# Fitting a nanobody to the helices of Cas2

The target is the CRISPR-associated endoribonuclease Cas2 from Haliscomenobacteraceae: MHLISYDIQDDALRLQLAKLLIQFGLHRIQYSVFMGRLKASRLPKLQKALQSLQAGKRWHSEDSIMLLPLHQYSEDNLEFIGPLPDRWLEITEKIHTLIL

The starting binder is a nanobody of 125 residues: QVQLVESGGGSVQAGGSLRLSCAASGKIDDIFLVGWFRQAPGKEREGVAALIVIVGMTYYADSVKGRFTVSLDNAKNTVYLQMNSLKPEDTALYYCAALNYLAADPLDPKDYDYWGQGTQVTVSA

Predicted structure:
């Protein structure tokens, strides 16, 4: 399980980043926070694509992307105050879901 | 550092199909994004389709969605544009373009650094 958080100034770049994360099967849990499972074979491809955004013309020097691998303990104890994100049970595997 | 050569253009009747090819050479290991663009006489160059090479993610202009398909042959370092159900409005000079990073808008020609010479597509009524 990975949590990805970002702070991107440019609106178009921020939208493209969100589309990329969705394409990799991650779920938006907050405006700039995505979470989901990544197969070991796909993680390097996502990392490389994210790094290439920094080389782009719209990247500002204060922009950042954080990738955090979550251990099982953190997954099991993750708490949400406020409305749960869409598909929260599926994201956290509280309903038995096969992720490929 | 990157050379792009388009081919496969020609004349076809409306409803017909063409496949364009974009052969890449030079320092191609750094290419992240390949796009297809077109320019009709008297109009601005517009994005048609794009492909993120490493992940296979694709983008299409609304006007071609469902009719055009972009694909990659890694063995030949060639990106294809399959154009089906062609319309007279698709008549244009078609360009292949590439970028060594992921653009914020893969269909915006202003973001691309490397360009081919173009191949003419003419669709008659």
């Amino acid at each position: 399980m990975h949590l990805i958080s970002y702070d991107i100034q440019d609106d178009a770049l921020r939208l493209q980043l969100a589309k990329l994360l969705i394409q990799f099967g991650l779920h938006r849990i907050q405006y700039s926070v995505f979470m989901g499972r990544l197969k070991a074979s796909r993680l390097p491809k996502l990392q490389k694509a994210l790094q290439s955004l920094q080389a782009g013309k719209r990247w500002h020097s204060e922009d950042s992307i954080m990738l955090l691998p979550l251990h099982q303990y953190s997954e099991d104890n993750l708490e949400f105050i406020g409305p749960l994100p869409d598909r929260w049970l599926e994201i956290t595997e509280k309903i038995h879901t096969l992720i490929l | 550092q990157v050379q792009l050569v388009e081919s496969g253009g020609g004349s076809v009747q409306a409803g017909g199909s063409l496949r364009l090819s974009c052969a890449a050479s030079g320092k191609i290991d750094d290419i992240f994004l390949v796009g297809w663009f077109r320019q009709a006489p008297g109009k601005e160059r517009e994005g048609v389709a794009a492909l993120i090479v490493i992940v296979g993610m694709t983008y299409y202009a609304d006007s071609v969605k469902g009719r055009f398909t972009v694909s990659l042959d890694n063995a030949k370092n060639t990106v294809y544009l399959q154009m089906n159900s062609l319309k007279p409005e698709d008549t244009a000079l078609y360009y292949c373009a590439a970028l060594n990073y992921l653009a914020a808008d893969p269909l915006d020609p202003k973001d691309y650094d490397y360009w081919g010479q173009g191949t003419q597509v003419t669709v008659s009524a």

The site on Cas2 includes helical residues from A12 to F24 and from K45 to A55, followed by the loop residues G56, K57 and R58. It mixes hydrophobic side chains with glutamines and positive charges. The nanobody, numbered sequentially rather than by an antibody scheme, has three binding loops, CDR1 to CDR3, and begins without a reliable modelled pose.

None of these binders has been made or tested; all structures and binding effects are computed. Each trial mutates the best design so far and is compared with it.

## CDR2 and CDR3 along the helices

Trial 1. Is V55->A/L102->I expected to weaken binding?

Prediction: No, it strengthens it, and this becomes the best design so far. A defined pose appears, with CDR3's I102 lying against the target's Q16, L20, A49 and L53 and hydrogen bonding through its backbone to the target's S52. In CDR2, A55 touches the target's F24 and makes a backbone hydrogen bond to the target's Q23. Isoleucine branches nearer the backbone than leucine and may fit better between the helices, but either mutation could be responsible.

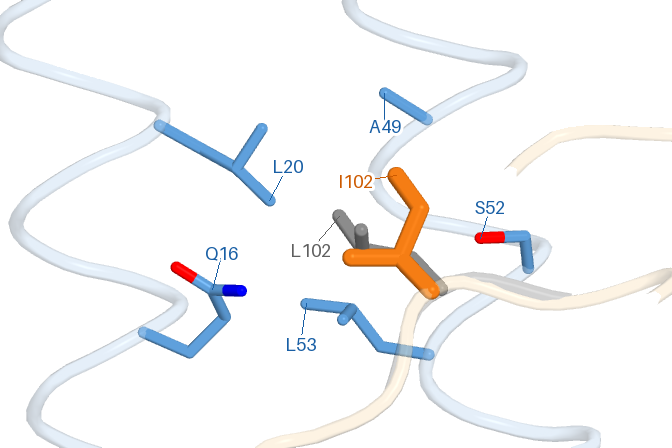
L102->I beside the target's Q16, L20, A49, S52 and L53, with the old side chain in gray, the new one in orange and target residues in blue. Throughout, dashed lines are the polar contacts of just the one model drawn; the description keeps to bonds found in a majority of the models.

Trial 2. In which direction does A55->T/I102->L push predicted binding?

Prediction: Downward. The pose becomes uncertain, leaving no dependable counterpart to the contacts just gained. Like the start, this variant has leucine at binder position 102 and a branched side chain at 55, so either could be the obstacle.

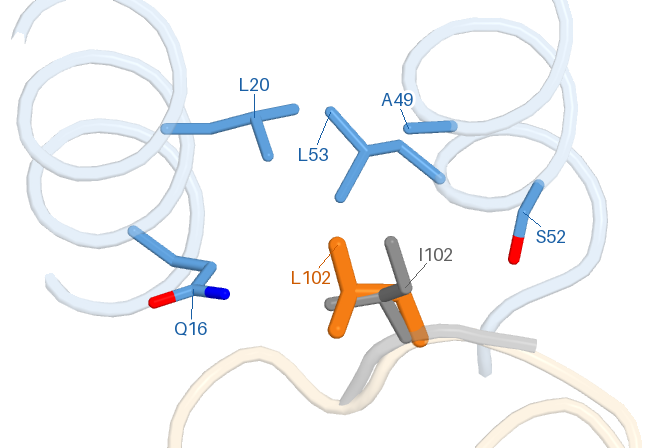
I102->L with the target's Q16, L20, A49, S52 and L53.

Trial 3. Would Y59->F/A104->S be expected to give a better binder?

Prediction: No, a much worse one, with no settled pose. CDR2's Y59 hydrogen bonds to the target's Q16, and phenylalanine lacks the hydroxyl for that job. CDR3's A104 rests on the target's A12 and L13, a nonpolar patch that may suit serine poorly. Both are plausible costs, and the trial does not separate them.

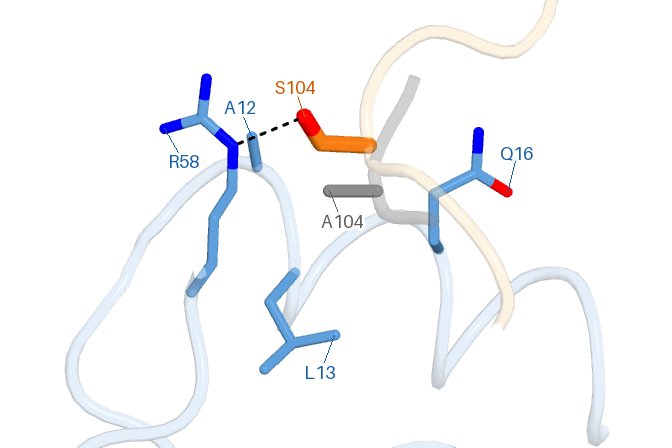
A104->S near the target's A12, L13, Q16 and R58.

Trial 4. What does F32->V/Y101->T do to computed affinity?

Prediction: Affinity decreases, and the binder cannot be placed reliably. Before the change, CDR1's F32 leans on the target's K48 and S52, while CDR3's Y101 covers the target's S52, A55 and G56. Replacing both rings with short side chains probably leaves too little surface to meet the helix.

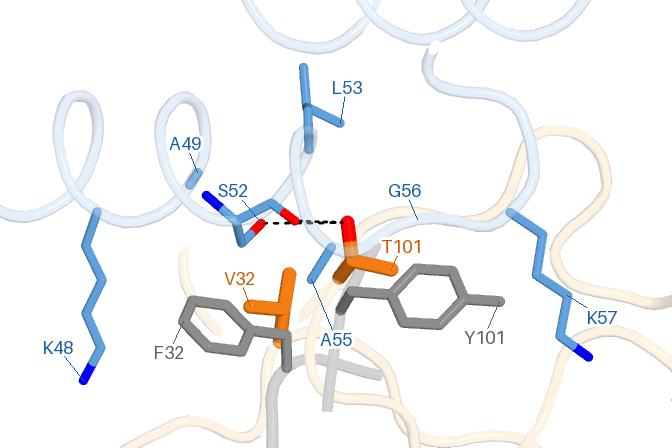
F32->V/Y101->T with the target's K48, A49, S52, L53, A55, G56 and K57.

Trial 5. Does G56->S/A104->E make this a weaker binder in the model?

Prediction: Yes, far weaker, and no clear pose emerges. The binder's G56 only grazes the target's Q23, though glycine can also permit turns that other residues resist. Glutamate at binder position 104 brings a charge to where alanine meets the target's A12 and L13. Burying that charge could be costly, but the serine may contribute too.

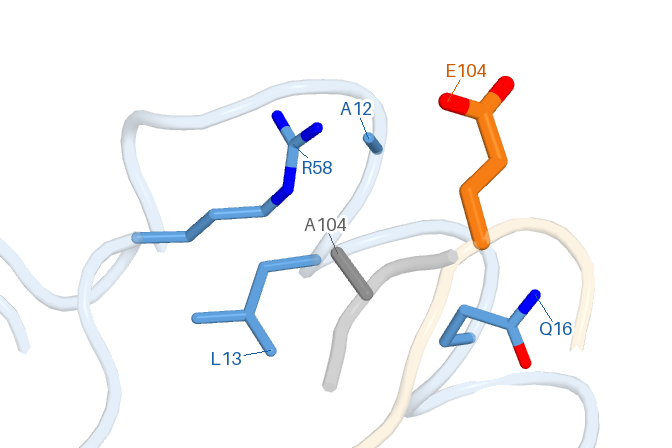
A104->E beside the target's A12, L13, Q16 and R58.

## CDR1 and its neighbouring loops

Trial 6. Which way does I31->V/D108->E move predicted binding?

Prediction: Upward, and both mutations are carried forward. CDR1 loses a carbon at position 31 and CDR3 gains a longer acid at 108. Neither position touches the target consistently before or after, so direct contacts do not explain the gain.

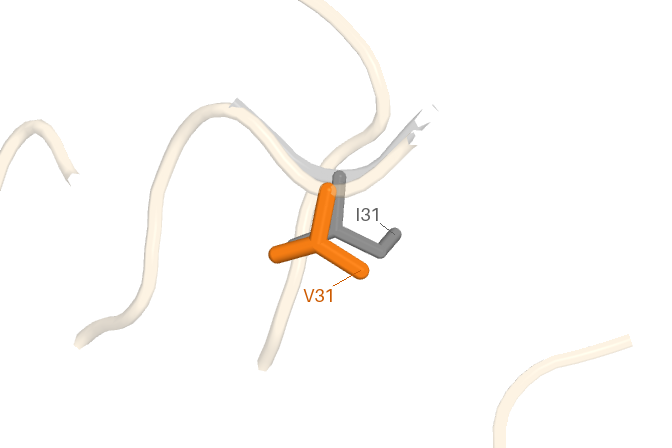
I31->V, with no target residue close enough to draw.

Trial 7. Would ordering I102->F get me a better binder, by the computation?

Prediction: No, a far worse one. The binder's I102 nestles among the target's Q16, L20, A49, S52 and L53, and with phenylalanine the pose is no longer dependable. This mutation stands alone, so the loss belongs to position 102. Hydrophobicity is not enough here: a broad, rigid ring is probably too bulky for the space.

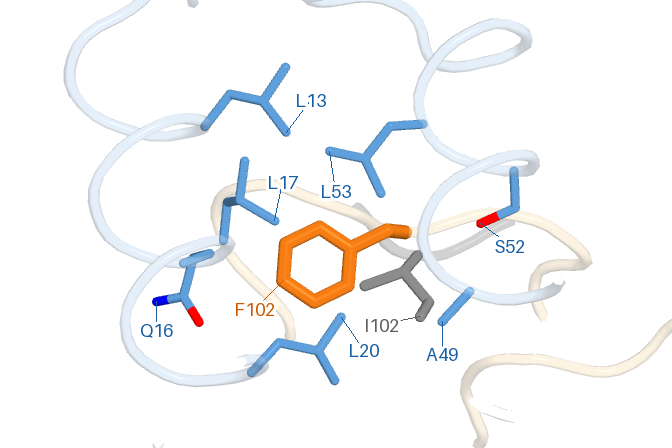
I102->F among the target's L13, Q16, L17, L20, A49, S52 and L53.

Trial 8. How does F32->I/I54->L affect modelled affinity?

Prediction: Affinity falls. In the best design so far, the binder's F32 no longer has a lasting target contact, and isoleucine only brushes the target's K48 and S52. CDR2's I54 lies against the target's K45 and K48, whose long carbon chains offer nonpolar surface. Leucine keeps only the target's K48, which may account for some of the drop.

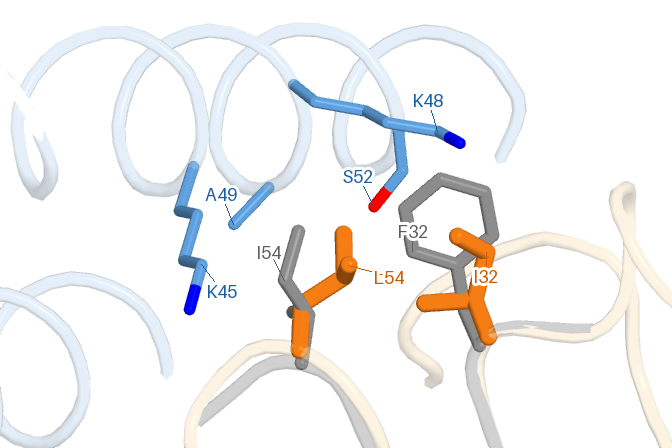
F32->I/I54->L with the target's K45, K48, A49 and S52.

Trial 9. Should I expect weaker binding from F32->N/I54->V?

Prediction: Yes, weaker. The binder's N32 adds a hydrogen bond to the target's S52, and its V54 keeps the target's K45 and K48 while also reaching A49. These contacts do not explain the decline, although an exposed hydrogen bond often earns little because water can make it too.

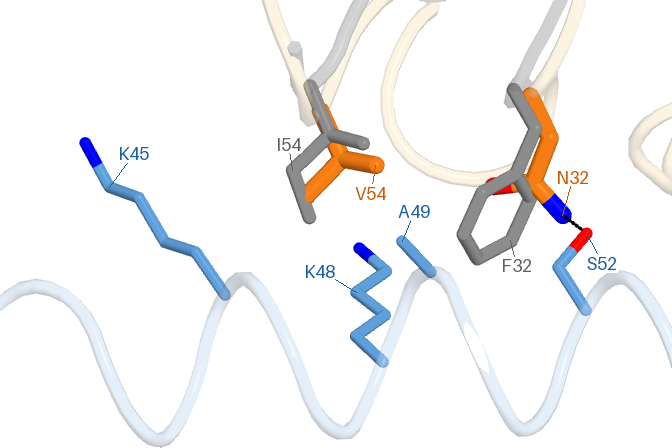
F32->N/I54->V with the target's K45, K48, A49 and S52.

Trial 10. Does F32->V/I54->V send predicted binding up or down?

Prediction: Down. The binder's V54 again meets the target's K45, K48 and A49, while its V32 makes only glancing contact with the target's K48 and S52. Elsewhere, the backbone hydrogen bond from the binder's A55 to the target's Q23 disappears. F32 may help shape the nanobody's loops, but it is never replaced alone, so its role remains uncertain.

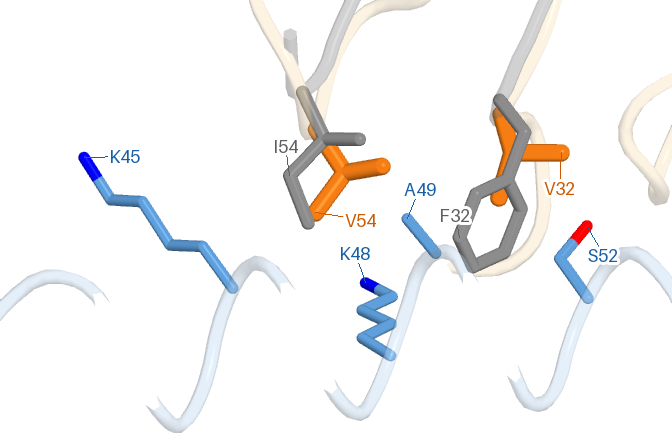
F32->V/I54->V with the target's K45, K48, A49 and S52.

Trial 11. Would L33->T be expected to improve the binder?

Prediction: Yes, and it becomes the best design so far. Neither side chain at this CDR1 position keeps contact with Cas2, but other contacts shift. The binder's I54 gains the target's A49, and its D111 forms a salt bridge with the target's R58, while its A55 leaves the target's F24. The smaller threonine may let the loops settle differently.

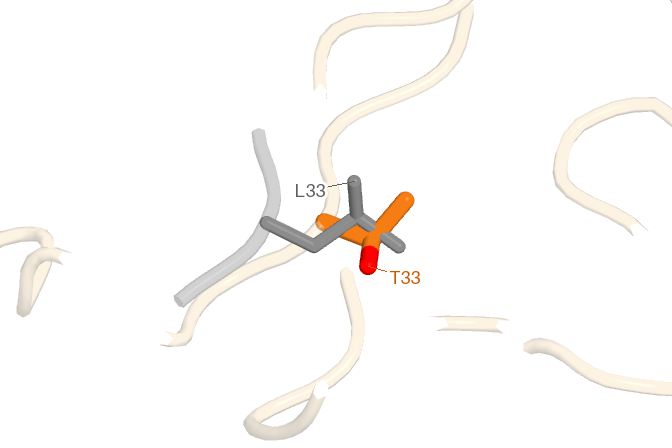
L33->T, with no target residue near enough to show.

## Around the target's K57 and Q16

Trial 12. What is the computed effect of Y101->K/Y112->Q on affinity?

Prediction: Affinity decreases. Lysine at binder position 101 still lies on the target's A55 and G56, but loses tyrosine's hydrogen bond to the backbone of the target's K57. The binder's D111 also loses its backbone hydrogen bond to that residue, which position 112 only skims before and after. An added positive charge is probably unwelcome beside this basic loop.

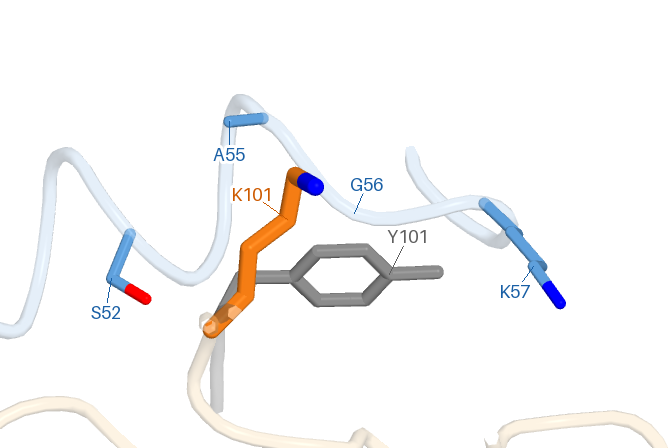
Y101->K with the target's S52, A55, G56 and K57.

Trial 13. Is M57->Y predicted to loosen the binder's hold?

Prediction: Yes, greatly. CDR2's M57 stretches across the target's K19, L20 and Q23, whereas tyrosine retains only the target's K19. The binder's Y59 picks up that lysine too, without making up the loss. Methionine's flexible chain seems to follow the helix surface in a way the stiff ring cannot.

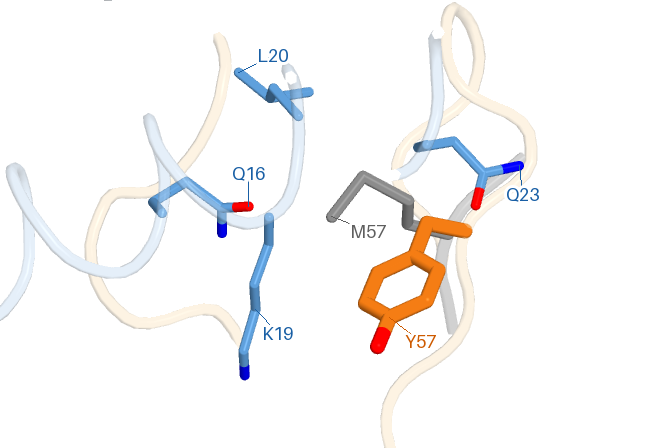
M57->Y beside the target's Q16, K19, L20 and Q23.

Trial 14. Where does I52->L take predicted binding?

Prediction: Downward. Both side chains at this CDR2 position make only marginal contact with the target's Q16, so the contacts offer no explanation. Isoleucine's branching may support the loop's shape better.

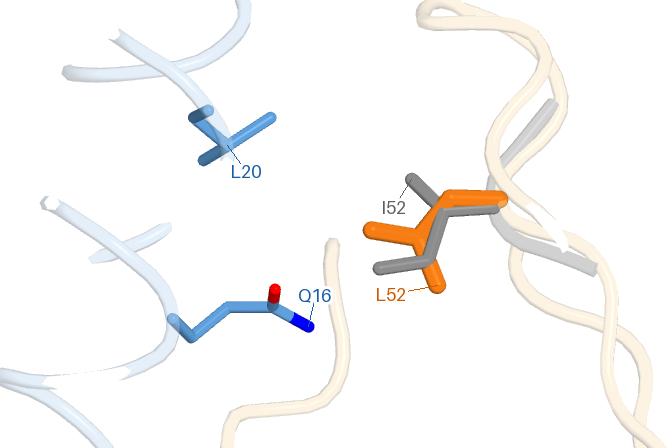
I52->L near the target's Q16 and L20.

Trial 15. Would V31->P/A104->I be expected to beat the best design so far?

Prediction: No, it binds far worse. By now the binder's V31 rests on the target's K48 and S52, and proline keeps only the serine. The binder's I104 retains alanine's contacts with the target's A12, L13 and R58 and adds Q16. Several links go elsewhere: the binder's D29 loses its salt bridge to the target's K48, its I54 leaves the target's A49, and its D111 loses the backbone hydrogen bond to the target's K57. Proline may distort CDR1, or the bulkier isoleucine may wedge the surfaces apart.

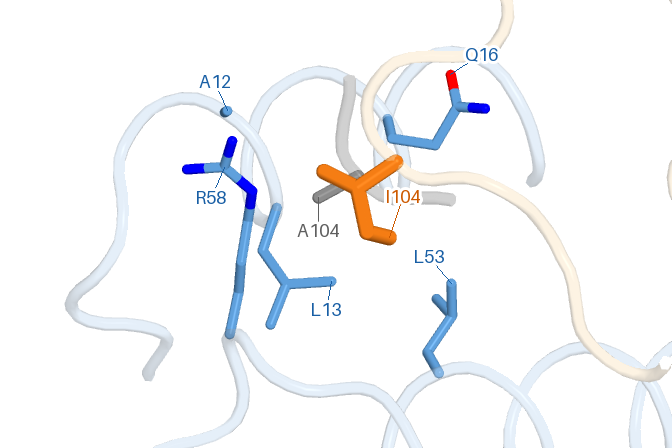
A104->I with the target's A12, L13, Q16, L53 and R58.

## The helix from K45 to A55

Trial 16. How does modelled affinity respond to I54->L/I102->T?

Prediction: It drops. The binder's L54 keeps isoleucine's contacts with the target's K45, K48 and A49. Its T102 preserves the backbone hydrogen bond to the target's S52 and the contact with L53, and adds hydrogen bonds to the target's S52 and A49 backbone. However, nonpolar contact with the target's A49 and S52 fades, and the binder's A104 leaves the target's A12. The new bonds may not repay the lost packing, though leucine could share the blame.

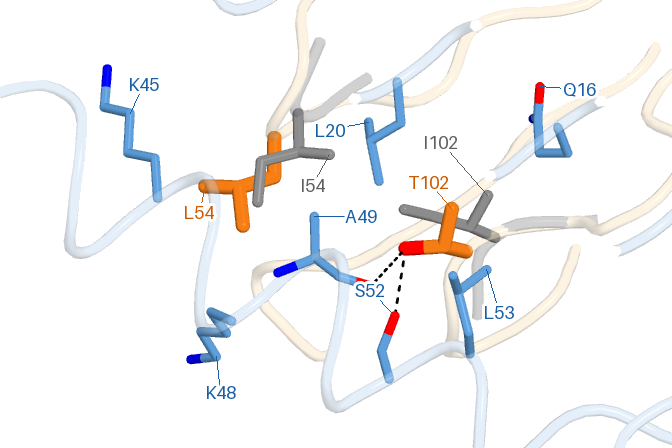
I54->L/I102->T with the target's Q16, L20, K45, K48, A49, S52 and L53.

Trial 17. Is G56->E expected to make a weaker binder?

Prediction: Not weaker, just about equivalent, and glycine stays. Glutamate at this CDR2 position keeps the faint contact with the target's Q23 and grazes the target's K45 without forming a salt bridge. The position appears to have room for a side chain but little use for this one.

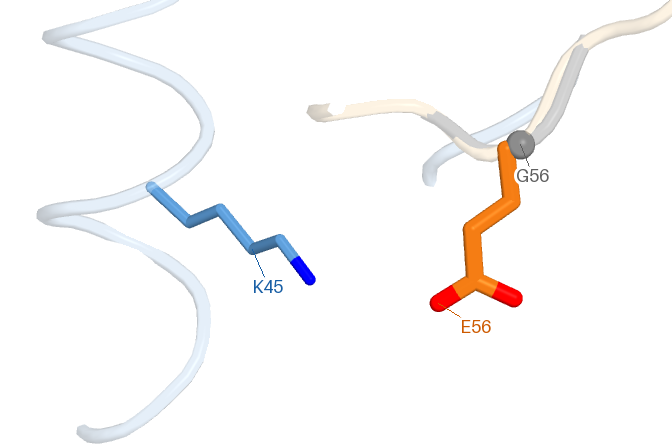
G56->E near the target's K45.

Trial 18. In which direction does I54->R/Y101->S shift predicted binding?

Prediction: Sharply downward. The binder's R54 gives up packing on the target's K45, K48 and A49 and puts a positive charge near the target's K48. Its S101 hydrogen bonds to the backbone of the target's S52 but abandons tyrosine's contacts with the target's A55, G56 and K57. The binder also loses D29's salt bridge to the target's K48, I102's packing on the target's S52 and D111's backbone bond to the target's K57. Repulsion and lost surface probably both contribute.

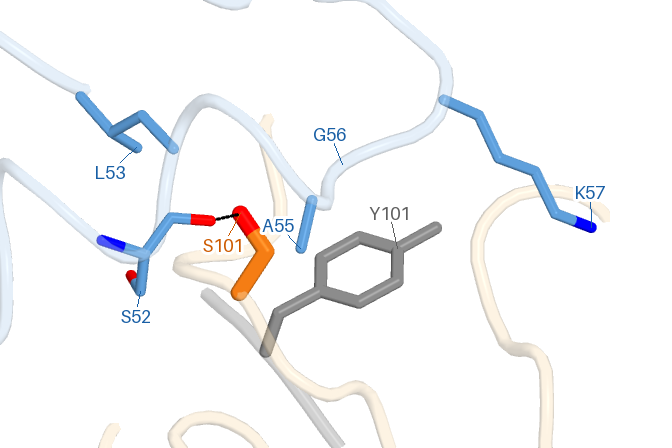
Y101->S with the target's S52, L53, A55, G56 and K57.

## What Cas2 wants from a binder

The best design overall comes from trial 11 and carries I31->V/L33->T/V55->A/L102->I/D108->E: QVQLVESGGGSVQAGGSLRLSCAASGKIDDVFTVGWFRQAPGKEREGVAALIVIAGMTYYADSVKGRFTVSLDNAKNTVYLQMNSLKPEDTALYYCAALNYIAADPLEPKDYDYWGQGTQVTVSA

It is predicted to bind far better than the start, with moderate confidence in the modelled interface.

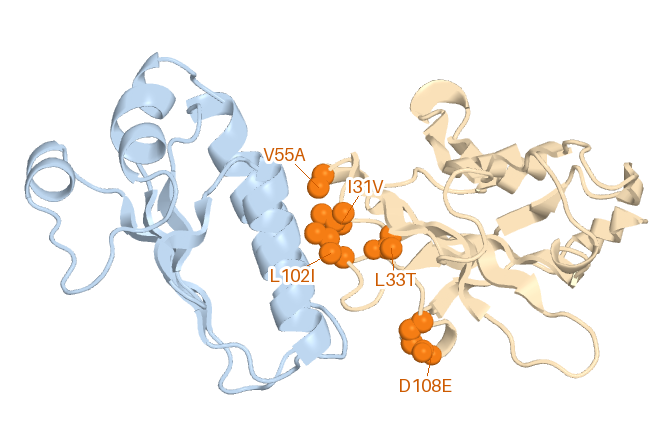
The final complex, with Cas2 in pale blue, the nanobody in pale orange and side chains that differ from the start as orange spheres.

The predictions favor closely fitted nonpolar side chains against the helices: the binder's I102 on the target's A49, S52 and L53, a small A104 on the target's A12 and L13, and a flexible M57 across the target's K19, L20 and Q23. The binder's V31 and I54 cover the surface around the target's K48.

Hydrogen bonds surround this core. The binder's Y59 and A103 backbone reach the target's Q16, its A55 backbone reaches the target's Q23, and its Y101 reaches the target's K57 backbone. Acids answer the positive rim, with the binder's D29 and D30 pairing with the target's K48, its D111 with the target's R58, and its D113 with the target's K57. Behind the contacts, the predictions prefer T33 and I52 in the binder.

The clearest things to avoid are aromatic rings at binder positions 57 and 102. Paired mutations also argue, less conclusively, against positive charges at 54 or 101, larger or polar residues at 104, and replacing F32. Throughout, the predictions favor preserving the fit of the loops over simply adding a contact.